# A Minibinder Against a Gammaproteobacterial DNA-Binding Protein: Interface Chemistry by Position

## The site and the starting template

The target was a DNA-binding protein from Gammaproteobacteria, and the sequence used may be one domain of it. The binder was a 94-residue minibinder. The site was chemically mixed. Two helical stretches, Ala16 to Ile28 and Glu83 to Thr92, offered nonpolar side chains such as Ile17, Ile28, Leu87 and Leu91, interrupted by polar ones such as Gln20, Ser24 and Thr89. Around them lay loops and scattered charges: Arg11 and Lys96 were basic, Asp27 and Glu83 acidic. A binder therefore had to bury greasy surface without leaving polar and charged groups unsatisfied.

Computed interface predictions, not measured affinities, decided every label here, and the structures were computed as well.

Target sequence: MPNYHCIIQDRLVPPAIRAQLANSITDIHCSLTGAPRHFVHVLFWPLLPENAFSGGQPAEFAIVKAQIRRGRSKEVKEKMLSEITTLWTSLTGMSKNNLLVSFSEIPGENAMEFGLVLPDPEFDHIWLKENGFIDEVPASGKGTATA

Starting binder sequence: SLSYSDEELEEKAAEIEARHAEAQDDPDSKLDLYVFEYEGKYYFIKVADIVGQVLVVIATPDGYPVDAFGVPLDEKEEMLENLDDIAETILENR

Here is the predicted structure of the unmutated complex.
């Protein structure tokens, strides 16, 4: 975890750009949280054109729903929302007015990944080290692992 | 025909730049735009420094993305020096 569910339309988010969207979303998440890349999951859910409405009308719209663990600061979450929005609109050419980016938060203990119950983010570094996902903290103490 | 005059390409470039500016809603956001021809078809290559990386989108003249990639900021100049070869390789392997 995290997991990013990108609800899209093929004509607005062609398959050809999805790999770069996923890689850049992963970079943003890992840069802001210190999480290892292989804990970040990005999934694309294409809608048929007749299945998307906004205000009761057919719409060119996309939704990025991210499930993350509880415990990220308001400042980190705001920066993640802003950077993902800027990235998405740059790569797709979609207007910010046609994009929703949102978080849903769950306690770490409500998630199991790689067969292991997840910790709260403040314990990530110890948990990742003890379970063999990382070797050591960067020398400056920056980039604490926090999936 | 997919042939475009220089004036038509300039008009398409202006439309792509306008959509980028609107999408970013940031007057400091910069878009570098290059025209590339491959097998008798025109493409626009959009290059922007976004969220700490260089994002590249290959698009049709109507602005629809065909492919995209990114490079670190410190690799931007090397990427631009090789942009024609990179774009040709991408379009050839579609």
């Amino acid at each position: 975890m995290p997991n990013y569910h990108c609800i899209i339309q093929d004509r607005l988010v062609p398959p050809a750009i999805r790999a770069q969207l996923a890689n850049s979303i992963t970079d943003i998440h890992c840069s802001l949280t210190g999480a290892p890349r292989h804990f970040v999951h990005v999934l694309f859910w294409p809608l048929l054109p007749e299945n998307a409405f906004s205000g009761g009308q057919p719409a060119e719209f996309a939704i990025v729903k991210a499930q993350i663990r509880r415990g990220r600061s308001k400042e980190v979450k705001e920066k993640m929302l802003s950077e993902i929005t800027t990235l998405w609109t740059s790569l797709t050419g979609m207007s910010k007015n046609n994009l929703l980016v949102s978080f849903s938060e769950i306690p770490g203990e409500n998630a199991m990944e790689f067969g292991l119950v997840l910790p709260d983010p403040e314990f990530d570094h110890i948990w990742l080290k003890e379970n063999g996902f990382i070797d050591e903290v960067p020398a400056s103490g920056k980039g604490t692992a926090t999936a | 025909s997919l042939s475009y005059s220089d004036e038509e390409l300039e008009e398409k470039a202006a439309e792509i730049e306008a959509r980028h500016a609107e999408a970013q809603d940031d007057p400091d956001s910069k878009l570098d735009l290059y025209v590339f021809e491959y097998e008798g078809k025109y493409y626009f290559i959009k290059v922007a420094d976004i969220v700490g990386q260089v994002l590249v989108v290959i698009a049709t003249p109507d602005g629809y993305p065909v492919d995209a990639f990114g490079v670190p900021l410190d690799e931007k100049e090397e990427m631009l020096e090789n942009l024609d070869d990179i774009a040709e390789t991408i379009l050839e392997n579609r």

In the starting model, the binder's helix 1 and the loop after it met the target through Ala23 and Gln24 at Thr89, and Asp25 at Lys96. Ile50 lay against Thr86 and Ser90, and Val51 against Ile28, Glu83 and Thr86. On strand 3, Gln53 hydrogen-bonded to Ser24, while Leu55 and Val57 covered Leu91. Pro65 and Ala68 met Ile17, and the backbone of Gly70 hydrogen-bonded to Gln20. This design was the first template.

## Strand 3 opposite Leu91

The replacement p.Leu55Ala seemed to diminish predicted affinity greatly. Residue 55 sits on binder strand 3, where leucine had rested against the target's Leu91. With alanine there, the model no longer placed the complex with confidence, so no new contacts can be read. The likely reason is size: alanine has much less nonpolar surface to offer Leu91. The template stayed as it was.

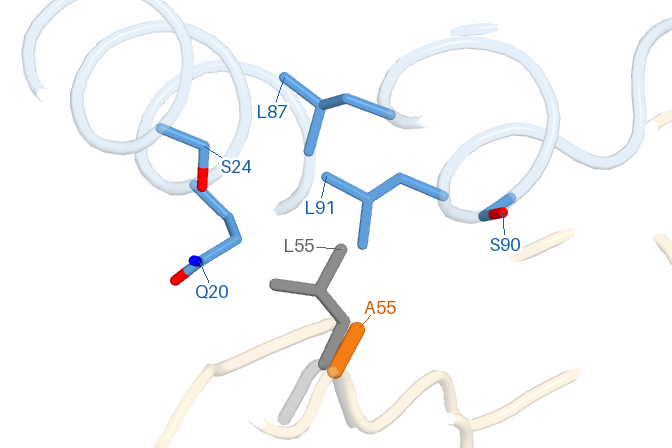
Close-up of p.Leu55Ala, with the old side chain in gray, the new one in orange and the target's Gln20, Ser24, Leu87, Ser90 and Leu91 in blue. Dashes in these pictures mark polar contacts in a single prediction; only those that persist from model to model count as bonds in the text.

The next mutant combined p.Gln53Asn, p.Val57Arg and p.Phe69Pro; relative to the template, predicted binding deteriorated sharply. Gln53 had hydrogen-bonded to the target's Ser24, Val57 had covered Leu91, and Phe69, on strand 4, had only grazed Gln20. The model again gave no dependable placement. Putting a charged arginine against nonpolar Leu91 was plausibly unfavorable, and proline is a poor fit for a strand, but the three effects cannot be separated. The template was kept.

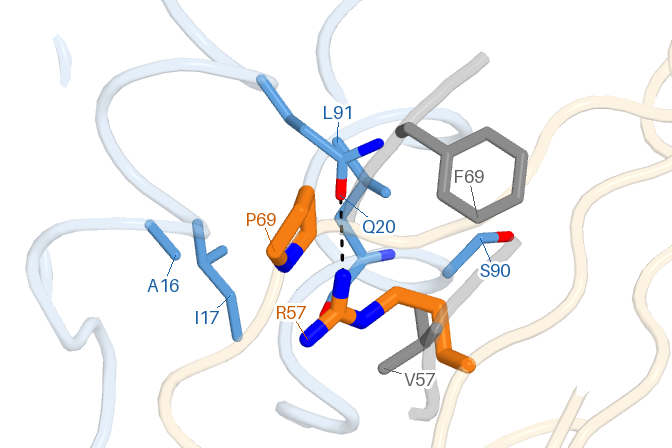
Close-up of p.Val57Arg and p.Phe69Pro, with the target's Ala16, Ile17, Gln20, Ser90 and Leu91.

## Strand 2 and the turn into strand 3

Bearing p.Ile50Tyr, p.Val51Ala and p.Asp67Asn, the binder was predicted to bind the target less strongly. Tyr50 made more contacts than isoleucine had, reaching the target's Ile28, Glu83, Thr86 and Leu87 and hydrogen-bonding to the backbone of Glu83. Ala51, however, lost all the contacts of Val51, and Asn67 settled against Ala16. Elsewhere, Arg19 and Tyr64 gained contacts, while Gln24, Asp25 and Gln53 lost theirs to Thr89, Lys96 and Ser24. Those losses may have outweighed the gains, though no single replacement can be blamed. The template did not change.

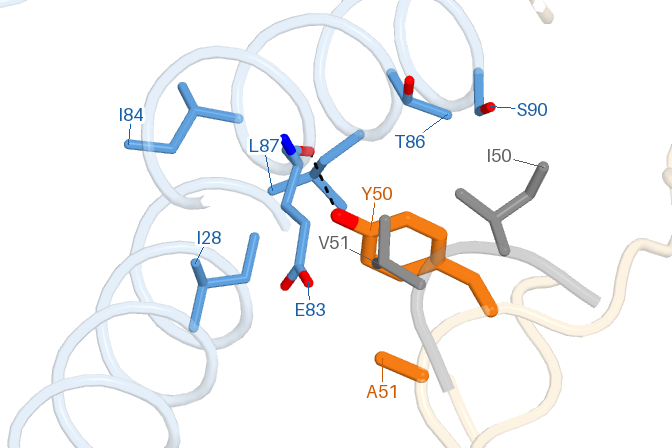
Close-up of p.Ile50Tyr and p.Val51Ala, with the target's Ile28, Glu83, Ile84, Thr86, Leu87 and Ser90.

The mutant with p.Ile50Leu, p.Gln53Lys and p.Asp67Glu should bind the target more tightly than the template, according to the prediction. The largest change in contacts was at position 53: lysine hydrogen-bonded to the target's Gln20 and Ser24 and formed a salt bridge with Asp27. Leu50 touched Thr86 and Ser90 more lightly than isoleucine had, and Glu67 still only brushed Ala16 and Ile17. On helix 1, Arg19 gained a hydrogen bond to the backbone of Gly93, Glu22 met Lys96, and the backbone of Ala23 bonded to Thr86, whereas the contacts of Gln24 and Asp25 were lost. The new opposite-charge pairing may have helped, but the three replacements came together. All three were carried forward in a new template.

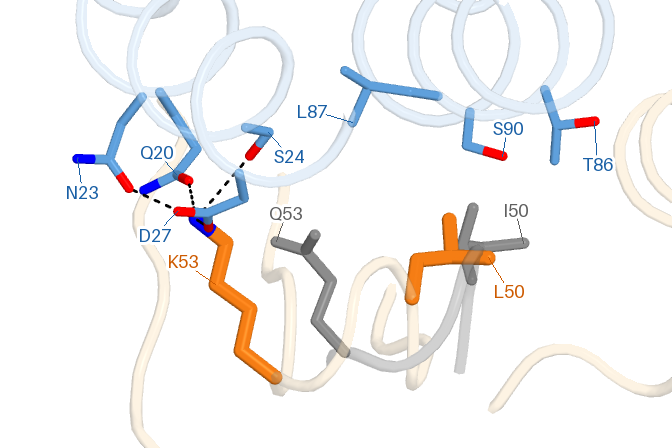
Close-up of p.Gln53Lys and p.Ile50Leu, with the target's Gln20, Asn23, Ser24, Asp27, Thr86, Leu87 and Ser90.

## Strand 4 along the first target helix

Per the model, p.Val66Tyr probably impaired recognition of the target, and by a wide margin. Valine, on strand 4, had made only light contact with the target's Ala16 and Ile17; tyrosine made equally light contact with Pro14 and Ala16. The visible losses were on helix 1, where Arg19, Glu22 and Ala23 gave up contacts with Gly93, Lys96 and Thr86. The much bulkier side chain may have been hard to accommodate, but the local contacts do not explain so large a drop. The template stood.

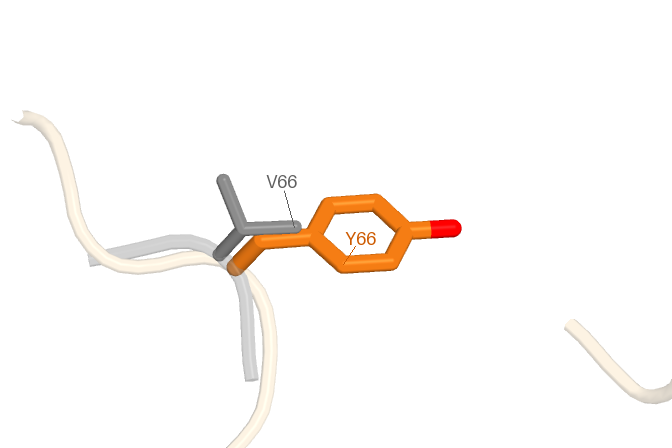
Close-up of p.Val66Tyr; no target residue is close enough to be drawn.

Against the template, the combination of p.Glu22Lys, p.Ala68Met and p.Gly70Asn likely lost on binding, and heavily. Glu22, on helix 1, had lain against the target's Lys96; Ala68 had sat snugly against Ile17 and Gln20; Gly70 had lightly met Gln20. No trustworthy arrangement of the complex emerged. Lysine at 22 would set like charges near each other at Lys96, a plausible penalty, but the larger side chains on strand 4 could equally have been at fault. None of the three was kept.

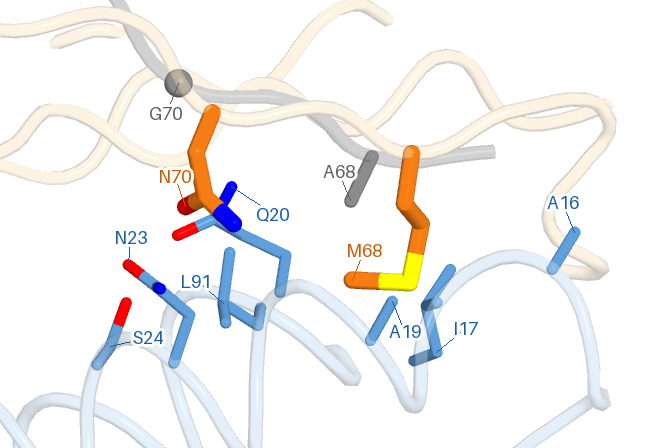
Close-up of p.Ala68Met and p.Gly70Asn, laid onto the earlier design's pose, with the target's Ala16, Ile17, Ala19, Gln20, Asn23, Ser24 and Leu91.

## Between helix 1 and strand 3

The mutant carrying p.His20Asn, p.Asp25Trp and p.Leu55Gln seemed to have much lower predicted affinity. His20 had made slight contact with the target's Ser90, Asp25 had formed a salt bridge with Lys96, and Leu55 had covered Gln20 and Leu91. The model could not settle on a binding arrangement. Tryptophan cannot replace the aspartate's charge, and glutamine is a more polar partner for Leu91. The result agrees with the earlier loss from p.Leu55Ala alone, without showing how much each replacement contributed here. The template was retained.

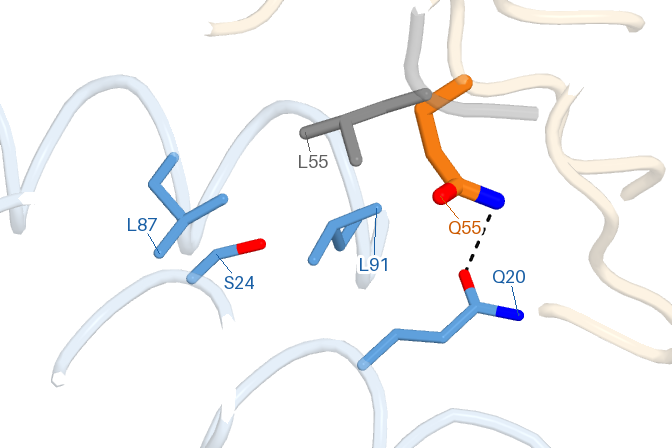
Close-up of p.Leu55Gln, with the target's Gln20, Ser24, Leu87 and Leu91.

For p.Lys53Gln, predicted binding relative to the template deteriorated. This single replacement restored the starting residue at position 53 within the improved background. Glutamine kept a hydrogen bond to the target's Ser24 but lost the one to Gln20 and the salt bridge with Asp27. Val51 and Leu55 gained contacts with Glu83, Thr86 and Leu87, while helix 1 lost several. The missing positive charge opposite Asp27 is the likeliest reason. Lysine stayed in the template.

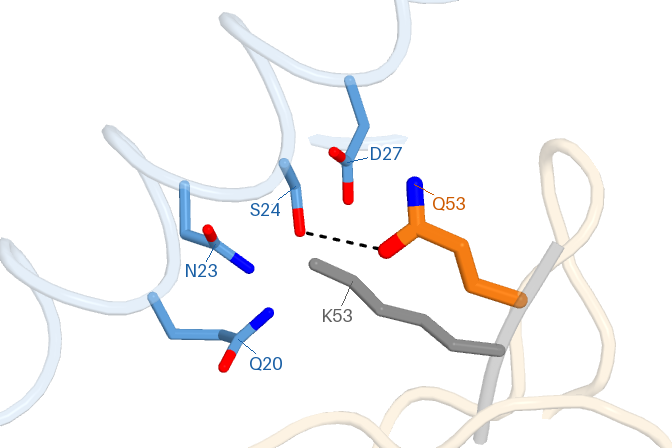
Close-up of p.Lys53Gln, with the target's Gln20, Asn23, Ser24 and Asp27.

Bearing p.Ala23Asn, the binder was predicted to bind the target more strongly. Position 23 lies near the end of helix 1, where alanine's backbone had hydrogen-bonded to the target's Thr86. The asparagine side chain instead hydrogen-bonded to the backbone of Met94 and Lys96 and lay against Thr89 and Ser95. Arg19 shifted from Gly93 to Ser95, and Glu22 lost its contact with Lys96. A small polar side chain probably suited this exposed backbone better than alanine could. Asn23 entered the template.

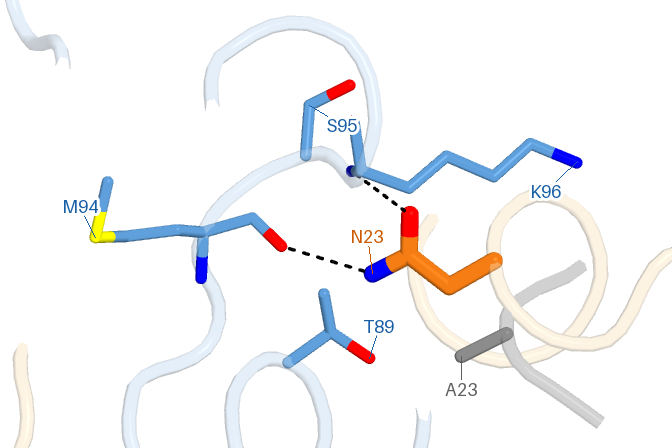
Close-up of p.Ala23Asn, with the target's Thr89, Met94, Ser95 and Lys96.

## Strand 4 and the loop before it

The p.Glu67Asp mutant should bind the target about as well as the template, by the model's estimate. Glutamate had only skimmed the target's Ala16 and Ile17, while the shorter aspartate sat more firmly against Ala16. The charge was unchanged, which may be why little else was. Glu67 remained in the template.

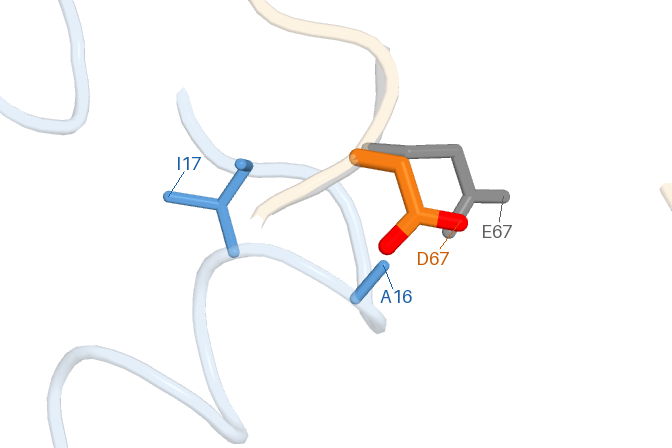
Close-up of p.Glu67Asp, with the target's Ala16 and Ile17.

Per the model, p.Gly63Leu probably impaired recognition of the target. Gly63, in the loop before strand 4, had lightly touched the target's Thr92 and Gly93; leucine held no lasting contact. Its extra bulk may have been unwelcome in this loop, though the loss of such a faint contact explains little by itself. Glycine was kept.

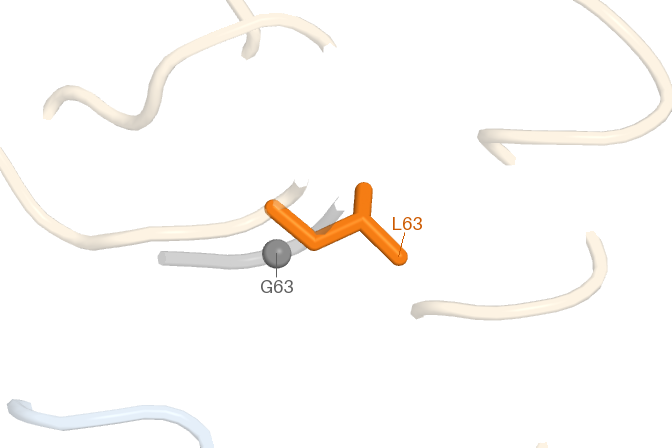
Close-up of p.Gly63Leu; no target residue is close enough to be drawn.

Against the template, the mutant with p.Lys46Arg, p.Tyr64Met and p.Glu67Lys likely lost on binding by a large margin. Arg46, on strand 2, still hydrogen-bonded to the backbone of the target's Ser90 and added Leu91. At position 64, tyrosine had hydrogen-bonded to Arg11 and covered Arg11 and Leu12, whereas methionine only brushed Pro14. Lys67 reversed a charge but made little contact. Lys53 also lost its bond to Gln20. The clearest local loss was at position 64, where methionine has no hydroxyl group, yet the replacements were not tested apart. The template was unaltered.

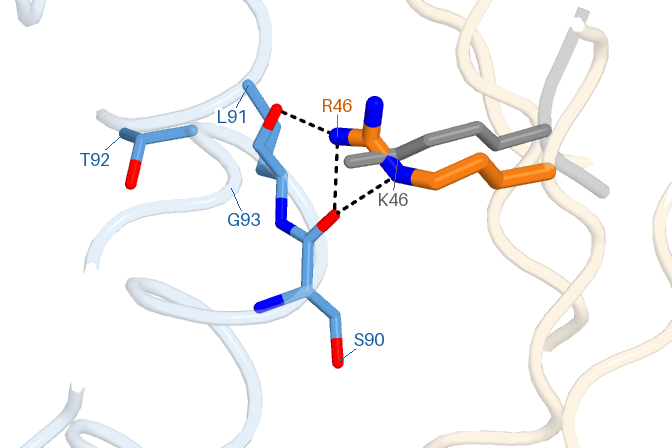
Close-up of p.Lys46Arg, with the target's Ser90, Leu91, Thr92 and Gly93.

## The turn at 51 and the face of helix 1

The replacement p.Val51Arg seemed to leave predicted affinity intact. Both side chains lay against the target's Ile28, and arginine added a salt bridge with Glu83. In exchange, Lys46 lost its hydrogen bond to the backbone of Ser90, and Lys53 lost those to Gln20 and Ser24. The gain in charge pairing may have been offset by these losses. Valine remained in the template.

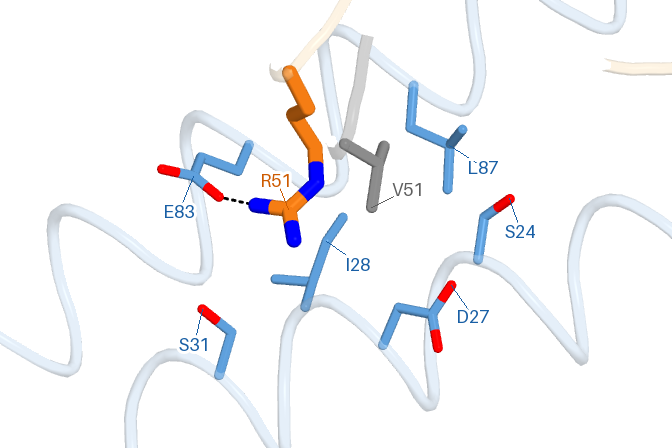
Close-up of p.Val51Arg, with the target's Ser24, Asp27, Ile28, Ser31, Glu83 and Leu87.

For p.Arg19Met, predicted binding relative to the template persisted essentially unchanged. Arg19, on helix 1, had hydrogen-bonded to the backbone of the target's Gly93 and lain against Ser95. Methionine kept only the second contact. The hydrogen bond therefore appears to have contributed little on balance. Arginine stayed.

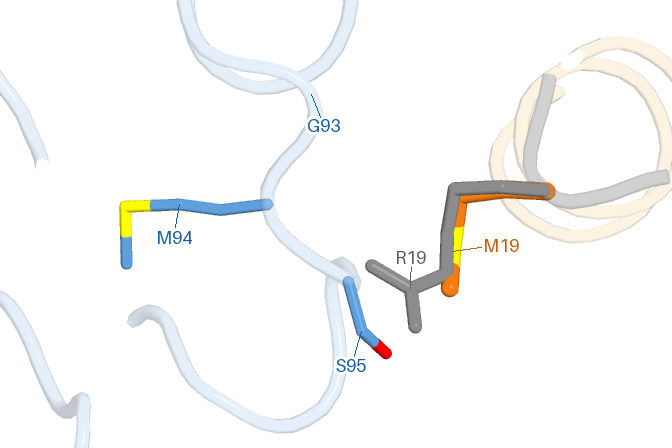
Close-up of p.Arg19Met, with the target's Gly93, Met94 and Ser95.

Bearing p.Asn23Trp, the binder was predicted to bind the target far less strongly. Tryptophan rested against the target's Thr89 and Ser90, but the hydrogen bonds to the backbone of Met94 and Lys96 disappeared, as did the contact with Ser95. A large aromatic ring probably could not stand in for asparagine's compact polar group. Asn23 was kept.

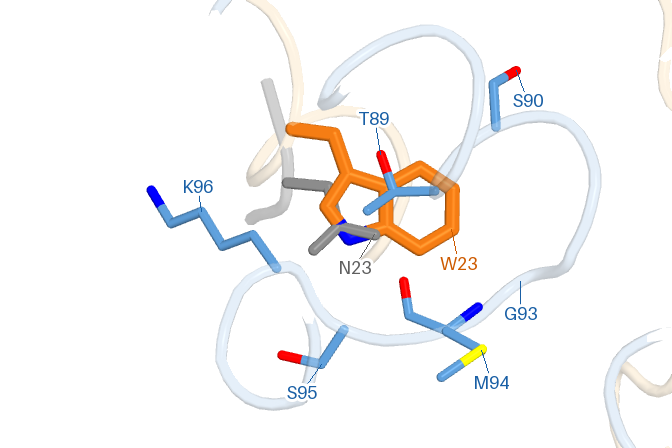
Close-up of p.Asn23Trp, with the target's Thr89, Ser90, Gly93, Met94, Ser95 and Lys96.

## Position 53 and the interface edges

The p.Lys53Gly mutant should bind the target much less tightly than the template, the model indicated. In this template, the binder's Lys53 hydrogen-bonded to the target's Gln20, Asn23 and Ser24 and paired with Asp27. Glycine, having no side chain, held none of these contacts, and Val51 also lost Ile28. The loss of charge and reach is a sufficient likely reason. The template kept its lysine.

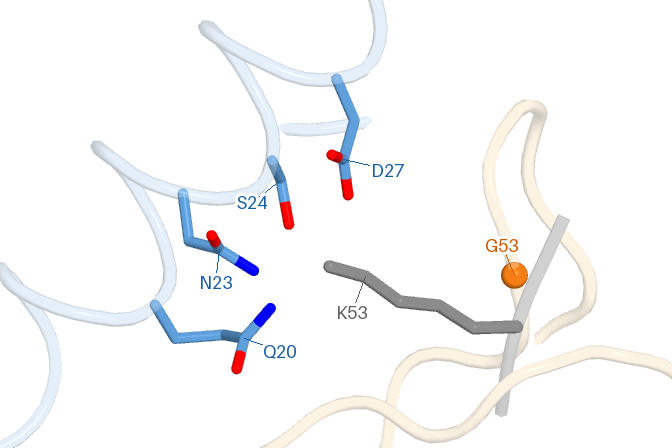
Close-up of p.Lys53Gly, with the target's Gln20, Asn23, Ser24 and Asp27.

Per the model, p.His20Phe, p.Val51Leu and p.Thr60Glu together probably enhanced recognition of the target. Leu51 exchanged valine's contact with the target's Ile28 for contacts with Glu83, Thr86 and Leu87. Glu60, in a loop where threonine had touched nothing, formed a salt bridge with Arg11. Neither residue at position 20 made a steady contact. Lys46 lost its bond to Ser90, and Lys53 its bonds to Gln20 and Ser24. Added nonpolar cover and a new charge pair plausibly outweighed those losses, but credit cannot be divided. All three replacements joined the template.

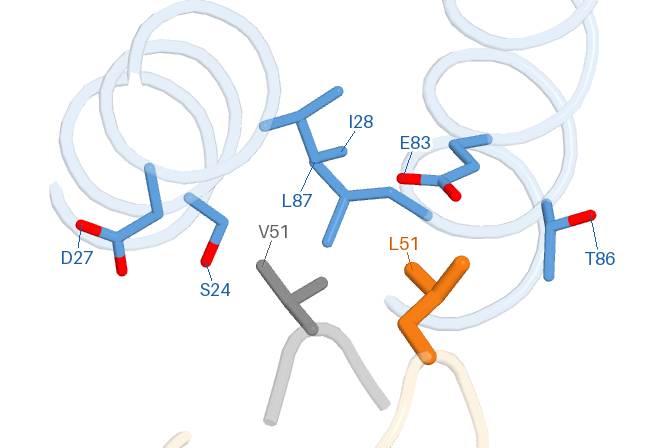
Close-up of p.Val51Leu, with the target's Ser24, Asp27, Ile28, Glu83, Thr86 and Leu87.

Against the template, the mutant with p.Asp32Glu, p.Glu67Ser and p.Gly70Ser likely tied on binding. Position 32, on strand 1, was clear of the target before and after. Ser67 brushed the target's Ala16 and Ile17 much as glutamate had, and Ser70 came into faint contact with Gln20. Lys53 regained a hydrogen bond to Ser24. With such small changes at the interface, a tie is unsurprising. The template was not replaced.

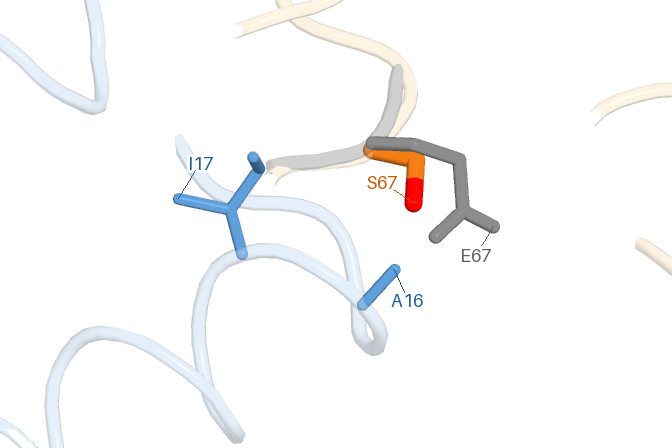
Close-up of p.Glu67Ser, with the target's Ala16 and Ile17.

## The overall best design

The best design was therefore the template formed by p.His20Phe, p.Val51Leu and p.Thr60Glu on top of the earlier accepted replacements. It was predicted to be far better than the starting design, with a confidently modelled interface. Whether it binds in reality is unknown.

Final binder sequence: SLSYSDEELEEKAAEIEARFAENQDDPDSKLDLYVFEYEGKYYFIKVADLLGKVLVVIAEPDGYPVEAFGVPLDEKEEMLENLDDIAETILENR

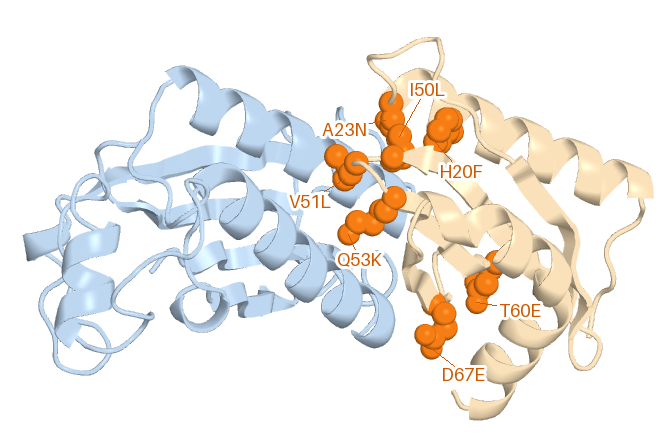
The whole final complex, with the target in pale blue, the binder in pale orange and the side chains that differ from the start as orange spheres.

## What this target wants from a binder

The predictions favored a positive charge at binder position 53, facing the target's Asp27. Lysine outperformed glutamine and glycine in single replacements, which makes this one of the firmest lessons.

At position 55 they favored leucine against Leu91. Alanine alone was heavily penalized, and glutamine appeared in a mutant that also fell far. Valine at 57 serves the same patch; arginine there looked unfavorable, but only in combination.

At position 23 they favored asparagine, small and polar, which can hydrogen-bond to the backbone of Met94 and Lys96. Alanine was weaker and tryptophan far weaker.

Other preferences are less certain. Leucine at 50 and 51 belonged to improved combinations, although arginine at 51 matched valine. Glutamate at 60, facing Arg11, and tyrosine at 64, over Arg11 and Leu12, look useful but were never isolated. Aspartate at 25 formed a salt bridge with Lys96 in the final model, and its value is likewise unproven.

Position 67 tolerated aspartate and, within a combination, serine. Position 19 tolerated methionine. The predictions advised against leucine at 63 and tyrosine at 66, even though neither position made more than light contact with the target. New contacts alone were not a reliable guide either: tyrosine at 50 gained several in a mutant that still lost. What the predictions favored overall was nonpolar cover for Leu91, matched charges at Asp27 and perhaps Arg11, and a compact polar group beside the loop at Met94 to Lys96.